# Substitutions in an antibody against a Prochlorococcus DUF2470 protein

Our target is a DUF2470 domain-containing protein from Prochlorococcus, possibly just one domain of it. The site is mostly helical, with hydrophobic residues beside a polar, acidic stretch.

Here is the target: MKEEELNSEVCDRICKHMNEDHQDAINQYALHYGKITEFKNVIMKTLNSEYLELETDKELIQINFDHTLKDSEDAHKTLIHMLKTISKQC

And here is the starting antibody Fv: VH: QVQLVQSGAEVKKPGSSVKVSCKASGGIFSYLAISWVRQAPGQGLEWMGGIDLYFEIVNYAQKFQGRVTITADESTSTAYMELSSLRSEDTAVYYCARMRNTRMGYYLDVWGKGTTVTVSS VL: QSVLTQPPSVSAAPGQKVTISCSGSSSNIGLYGVSWYQQLPGTAPKLLIYDSNKRASGIPDRFSGSKSGTSATLGITGLQTGDEADYYCGTRDSSLNQLMVFGGGTKLTVL

This is the structural model for those sequences.
Amino acid sequence: MKEEELNSEVCDRICKHMNEDHQDAINQYALHYGKITEFKNVIMKTLNSEYLELETDKELIQINFDHTLKDSEDAHKTLIHMLKTISKQC
Amino acid sequence: QVQLVQSGAEVKKPGSSVKVSCKASGGIFSYLAISWVRQAPGQGLEWMGGIDLYFEIVNYAQKFQGRVTITADESTSTAYMELSSLRSEDTAVYYCARMRNTRMGYYLDVWGKGTTVTVSS
Amino acid sequence: QSVLTQPPSVSAAPGQKVTISCSGSSSNIGLYGVSWYQQLPGTAPKLLIYDSNKRASGIPDRFSGSKSGTSATLGITGLQTGDEADYYCGTRDSSLNQLMVFGGGTKLTVL
């Protein structure tokens, strides 16, 4: 993956990709990290170096990263790690 | 515009393995998810499994668990499906397709032209 | 046999309307959206409908999809001889833990 600074354009591109192609992952983030049990839809509204935000039909959820994201490659690796952590806890 | 180009036809003997390639172009390869679907002569479509390149996750249909291996090579923008312990019933056209994911589920919006695999003794 | 049941064949004259059903269960169509695929003779399948009722890019509005309960329907109006093909429904199935399962297919003949 190409390293890019996490400016608004890069962060919007990451959110767009997640919303278009990774709804299962977004749902799992909401269930596991957001601690919500029922919702009809969820989108990734915001991503920055400190947190991501999920907007559901019921509420807005902020999920803090366990570190400050360095760049877009770090964002990608962090999103992968977050999802695989969920899989390990099954 | 994502395009998927598959490797050519294969003739194999029972008990051997086949590895079909699917080269992607027109997008960011590491953002793709690729499914493999087969169709025996005169039969319907059968989902075999898929790979999510962004999250590095592979899923297999239960019927093929243990015989199918799905991989990818980012440096060549190519996904692979390998089917082992071939039998005559594995004679089919093998398709790769891009898999999309919405809150409703999955669908296959871009398809390769297929690779004919013939298993005969 | 598939967990999604389609009629083996349907037919109608040019200009008429046809529907193709896809019957599933609470573990698939009851939970997830349905996609529909057209396979013209000798070609790869092509996506027509996704998320039960959304047309793929470039698909004319005479193709439509719907779902109700555990069943889905593909509708085709203004039938043309070029619509003669095999049609497949597809969806996710939670009981099989499979991201995609297909119906057995329906052969459409335009008489």

I label antibody residues heavy or light, numbering sequentially along each chain; unlabeled residues are the target's. All structures and binding effects are computed, and none has been tested experimentally. We compare each design with the template, meaning the best design so far.

## Heavy M to N at position 104

We begin in CDR-H3, where heavy M104 makes no lasting target contact. The substitution renders the binder no more or less sticky in the prediction. Asparagine finds no partner either, which probably explains the indifference. We keep the starting template.

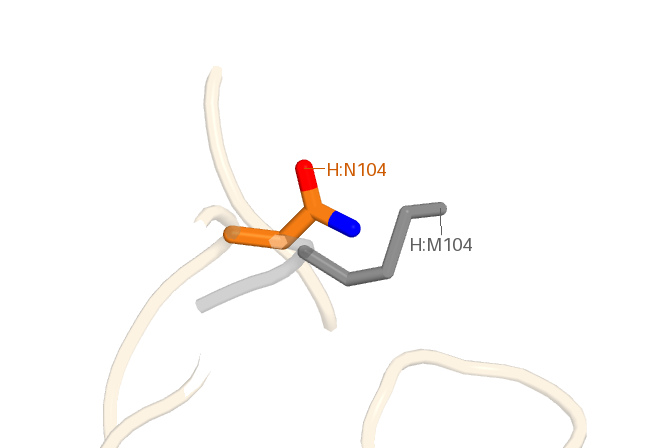
Heavy M to N at position 104, with no target residue near enough to draw; close-ups show old side chains gray, new ones orange and target residues blue. Here and below, any dashes link polar atoms that lie close in one sampled model; the text counts only contacts that most of the models share.

## Heavy Y to R at position 31

Heavy Y31, in CDR-H1, rests against M1 and H17. For the arginine variant, predicted affinity declines. No reliable bound arrangement emerges, so I can only suggest that a positive charge is unwelcome near R13. The template stands.

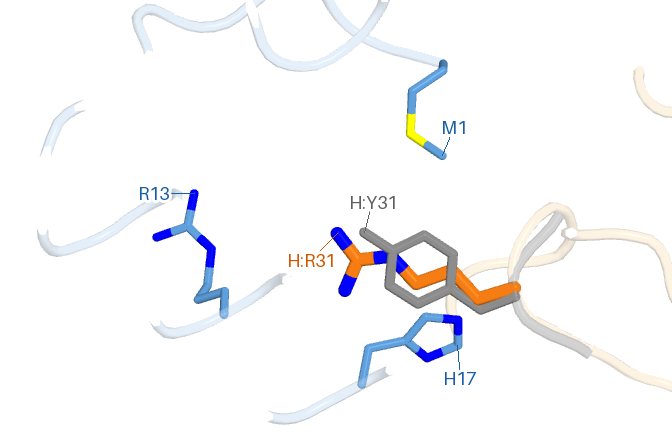
Heavy Y to R at position 31, with target M1, R13 and H17.

## Heavy Y to W at position 54 and N to Q at position 101

Let's talk about a pair. Heavy Y54, in CDR-H2, lies against H17, M18, H22 and H76, while heavy N101 hydrogen-bonds to the backbone of Q23 and D24. Together, the substitutions greatly help predicted binding, and this becomes our template.

Tryptophan keeps those neighbors and a backbone hydrogen bond to H76, and also reaches M1 and I14. Glutamine lies against D21 and H22, still bonding to the Q23 backbone. Meanwhile, heavy Y31 trades its M1 contact for a hydrogen bond to R13. The larger ring plausibly covers more hydrophobic surface, but we cannot divide the credit.

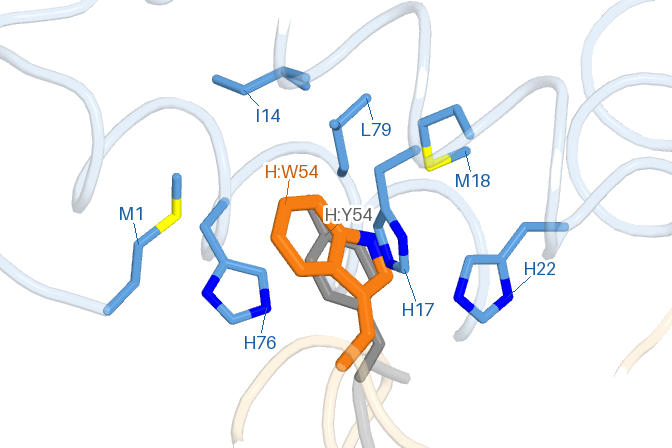
Heavy Y to W at position 54, with target M1, I14, H17, M18, H22, H76 and L79.

## Heavy R to K at position 100 and Q to L at position 101

Heavy R100 forms a salt bridge with D21, and heavy Q101 bonds to the Q23 backbone. These substitutions render the modeled binder far less sticky, so we drop them. Lysine preserves the salt bridge, but leucine sits against acidic D21 and D24 and loses the hydrogen bond. I suspect that mismatch, though lysine may contribute.

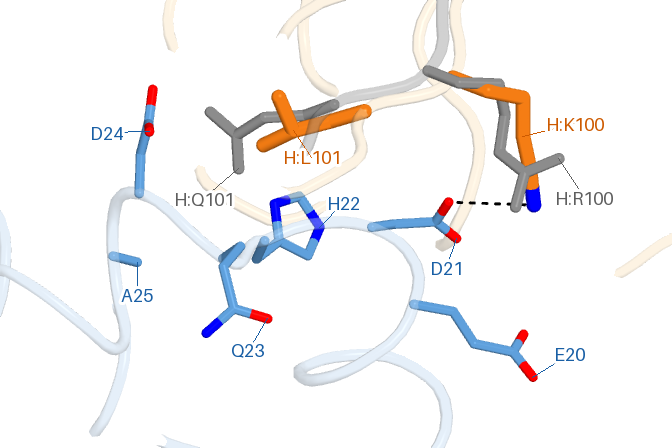
Heavy R to K at position 100 and Q to L at position 101, with target E20 through A25.

## Heavy D to N at position 52 and R to G at position 103

Heavy D52 only grazes H22, while heavy R103 hydrogen-bonds to N41 and, through the backbone, to Q23. For this variant, predicted affinity holds steady, as does the template. Asparagine still grazes H22, and glycine merely brushes Q23. The arginine's bonds look dispensable, although a hydrogen bond gained between heavy Y106 and D24 may compensate.

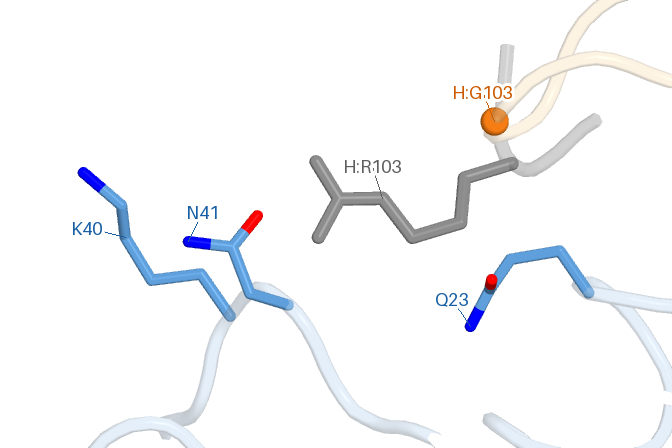
Heavy R to G at position 103, with target Q23, K40 and N41.

## Heavy Y to K at position 31

Let's return to heavy Y31, now bonded to R13 and resting on H17. Lysine here hurts predicted binding, and we leave it behind. It keeps the H17 contact but loses the bond to R13, and heavy W54 loses I14. Again, a positive charge beside R13 is a plausible culprit.

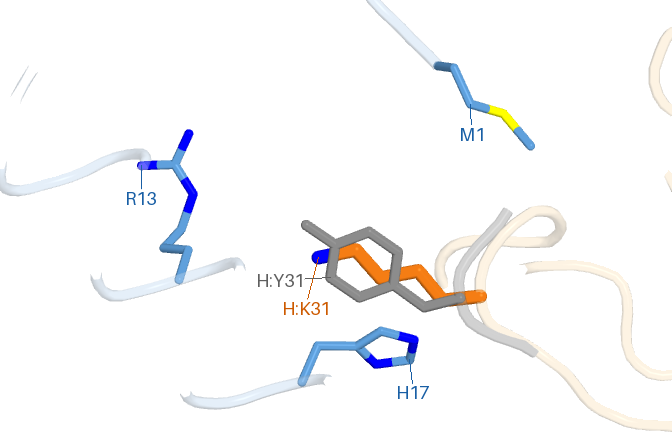
Heavy Y to K at position 31, with target M1, R13 and H17.

## Heavy F to G at position 55

Heavy F55 nestles among M18, H22, A25, I80 and L83. Glycine renders the binder far less sticky in the prediction, with no trustworthy complex to inspect. Removing the ring presumably leaves this largely hydrophobic patch uncovered and may loosen the loop. We keep phenylalanine.

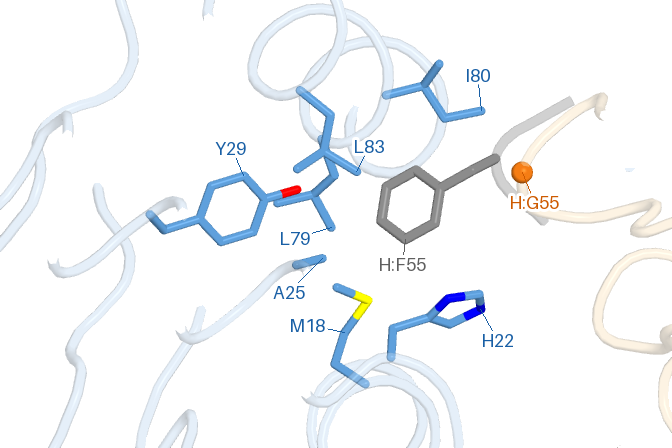
Heavy F to G at position 55, with target M18, H22, A25, Y29, L79, I80 and L83.

## Heavy Y to K at position 31 and R to L at position 103

Heavy Y31 meets R13 and H17; heavy R103 meets Q23 and N41. For this pair, predicted affinity declines, and the template stays. Leucine keeps the backbone bond to Q23 and touches N27 instead of N41, while lysine again misses R13. Since lysine alone is also unfavorable, we need not blame leucine.

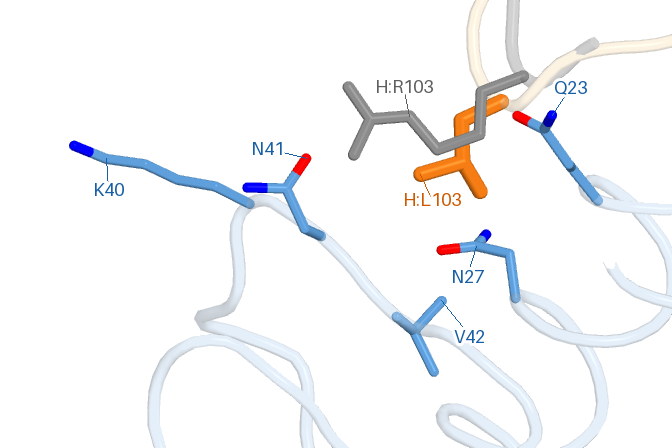
Heavy R to L at position 103, with target Q23, N27, K40, N41 and V42.

## Heavy Y to H at position 31 and R to T at position 100

Let's consider replacing the partners of both R13 and D21. This badly hurts predicted binding, so neither substitution is kept. The model gives no dependable placement. Threonine cannot form a salt bridge, and histidine may be too short to reach R13, so either could be responsible.

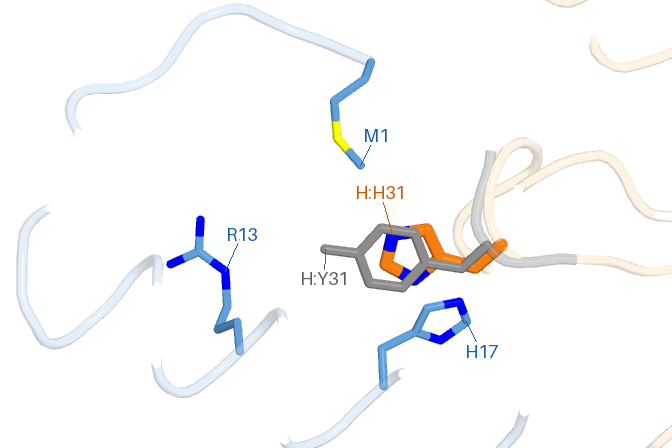
Heavy Y to H at position 31, with target M1, R13 and H17.

## Heavy E to Y at position 56

Heavy E56 leans on I80. Tyrosine leaves the binder about as sticky as before in the prediction, and the template is unchanged. The ring only skims K84, suggesting an edge position where extra bulk buys little.

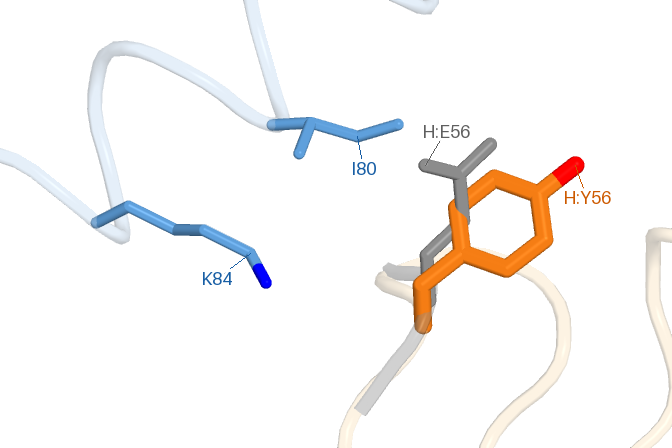
Heavy E to Y at position 56, with target I80 and K84.

## Heavy Y to R at position 31, on the current template

Unlike in the starting antibody, heavy Y31 here bonds to R13 as well as touching H17. For the arginine variant, predicted affinity falls steeply, and we keep tyrosine. Arginine touches H17 but makes no bond to R13. As with lysine, charge repulsion and loss of the ring are reasonable explanations.

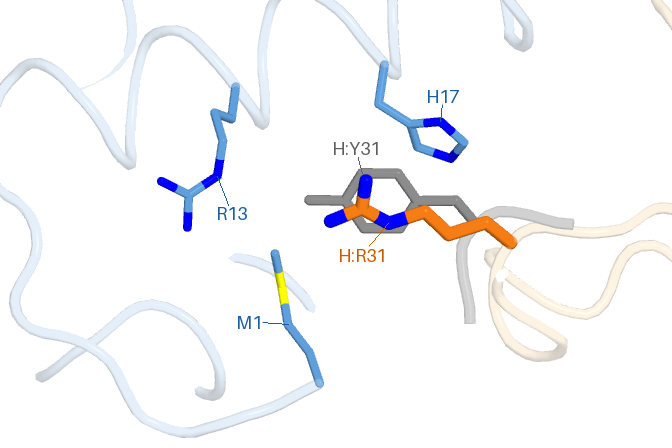
Heavy Y to R at position 31, with target M1, R13 and H17.

## Heavy Y to P at position 31 and R to K at position 103

Let's take the residue facing R13 and H17 together with the one facing Q23 and N41. The pair severely hurts predicted binding, yields no convincing complex, and is set aside. I suspect proline, which removes the aromatic ring and constrains the backbone, but neither substitution is tested alone.

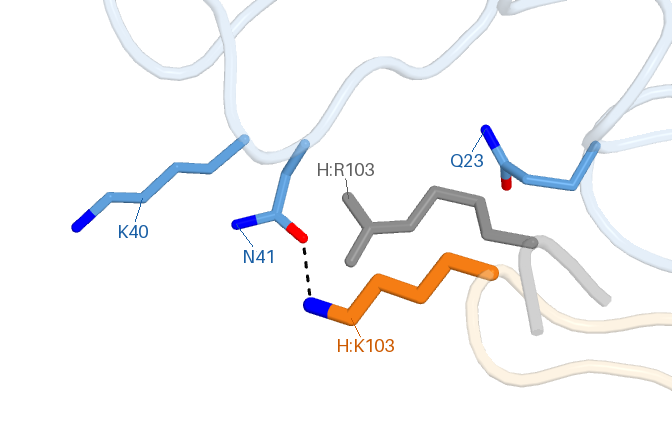
Heavy R to K at position 103, with target Q23, K40 and N41.

## Heavy W to Y at position 54 and Q to H at position 101

Heavy W54 spans the surface from M1 to H76, and heavy Q101 contacts D21 through Q23. These substitutions render the modeled binder far less sticky, with no credible placement, so the template stands. Tyrosine probably gives up coverage. Yet the starting antibody docks with that tyrosine, so histidine may also fit poorly.

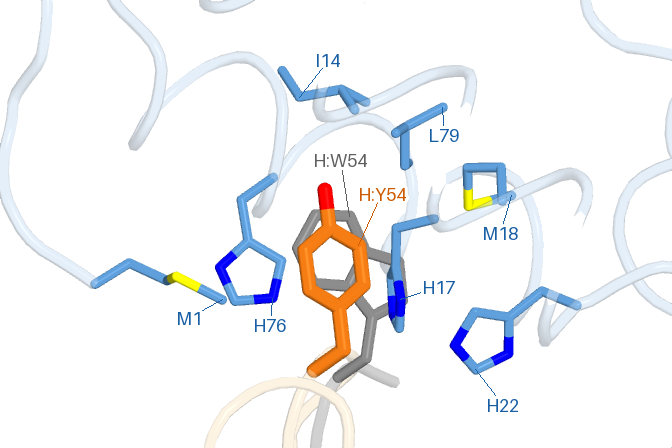
Heavy W to Y at position 54, with target M1, I14, H17, M18, H22, H76 and L79.

## Heavy A to M at position 33

Heavy A33, in CDR-H1, has no consistent target contact. For the methionine variant, predicted affinity improves, and we adopt it as the template. Methionine only brushes D21 and H22, while heavy Q101 gains contact with D24. It may fill space and support neighboring loops, but such light contacts do not fully explain the gain.

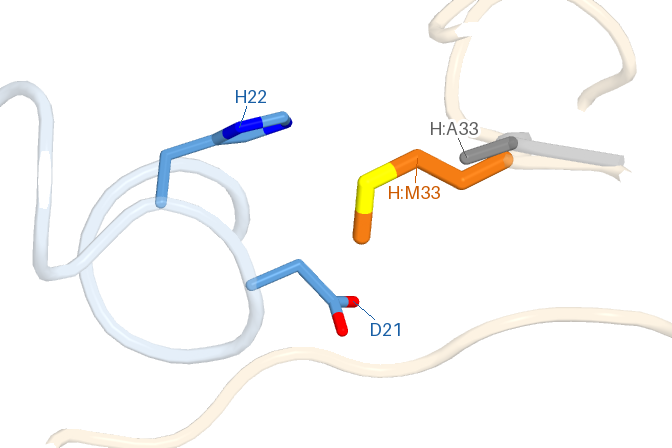
Heavy A to M at position 33, with target D21 and H22.

## Light M to V at position 100

Let's turn to CDR-L3, where light M100 makes no persistent target contact. Valine makes essentially no difference to predicted binding. It too stays clear of the target, the likely reason, and we retain methionine.

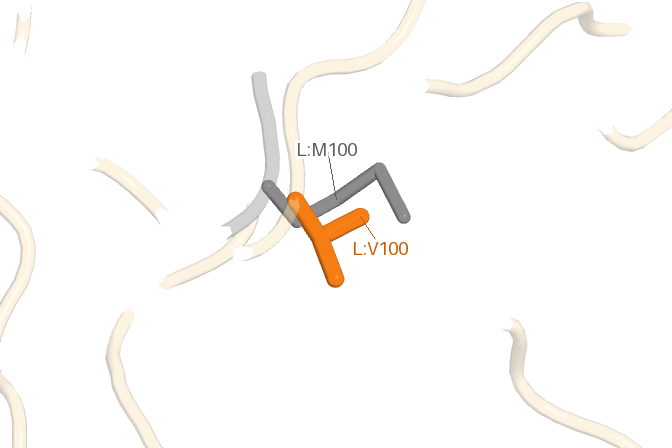
Light M to V at position 100, with no target residue near enough to draw.

## What this target wants

Our best design carries heavy A to M at position 33, Y to W at position 54 and N to Q at position 101. Its modeled interface is confident, and it is predicted to bind far better than the starting antibody.

Here is its sequence: VH: QVQLVQSGAEVKKPGSSVKVSCKASGGIFSYLMISWVRQAPGQGLEWMGGIDLWFEIVNYAQKFQGRVTITADESTSTAYMELSSLRSEDTAVYYCARMRQTRMGYYLDVWGKGTTVTVSS VL: QSVLTQPPSVSAAPGQKVTISCSGSSSNIGLYGVSWYQQLPGTAPKLLIYDSNKRASGIPDRFSGSKSGTSATLGITGLQTGDEADYYCGTRDSSLNQLMVFGGGTKLTVL

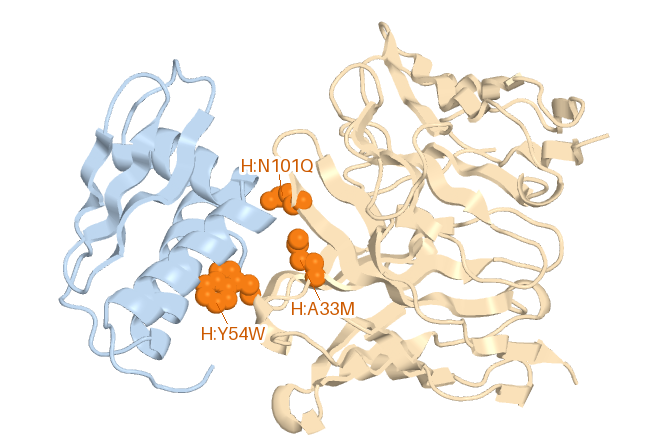
The final complex, target pale blue and binder pale orange, with side chains that differ from the start as orange spheres.

The predictions favor large aromatics over the target's hydrophobic surface: heavy W54 across I14, H17, M18 and H76, and heavy F55 against M18, I80 and L83. They favor tyrosine at heavy 31, beside R13 and H17, and methionine over alanine at heavy 33.

Along the polar stretch, they favor heavy R100 pairing with D21 and heavy Q101 hydrogen-bonding to Q23 and D24, although neither is tested alone. Light R92 also pairs with D24, but is never varied. Heavy 52, 56, 103 and 104 and light 100 appear more forgiving.

What the predictions warn against is a positive charge at heavy 31, stripping the ring from heavy 55 and, more tentatively, giving up the charge at heavy 100 or the amide at heavy 101.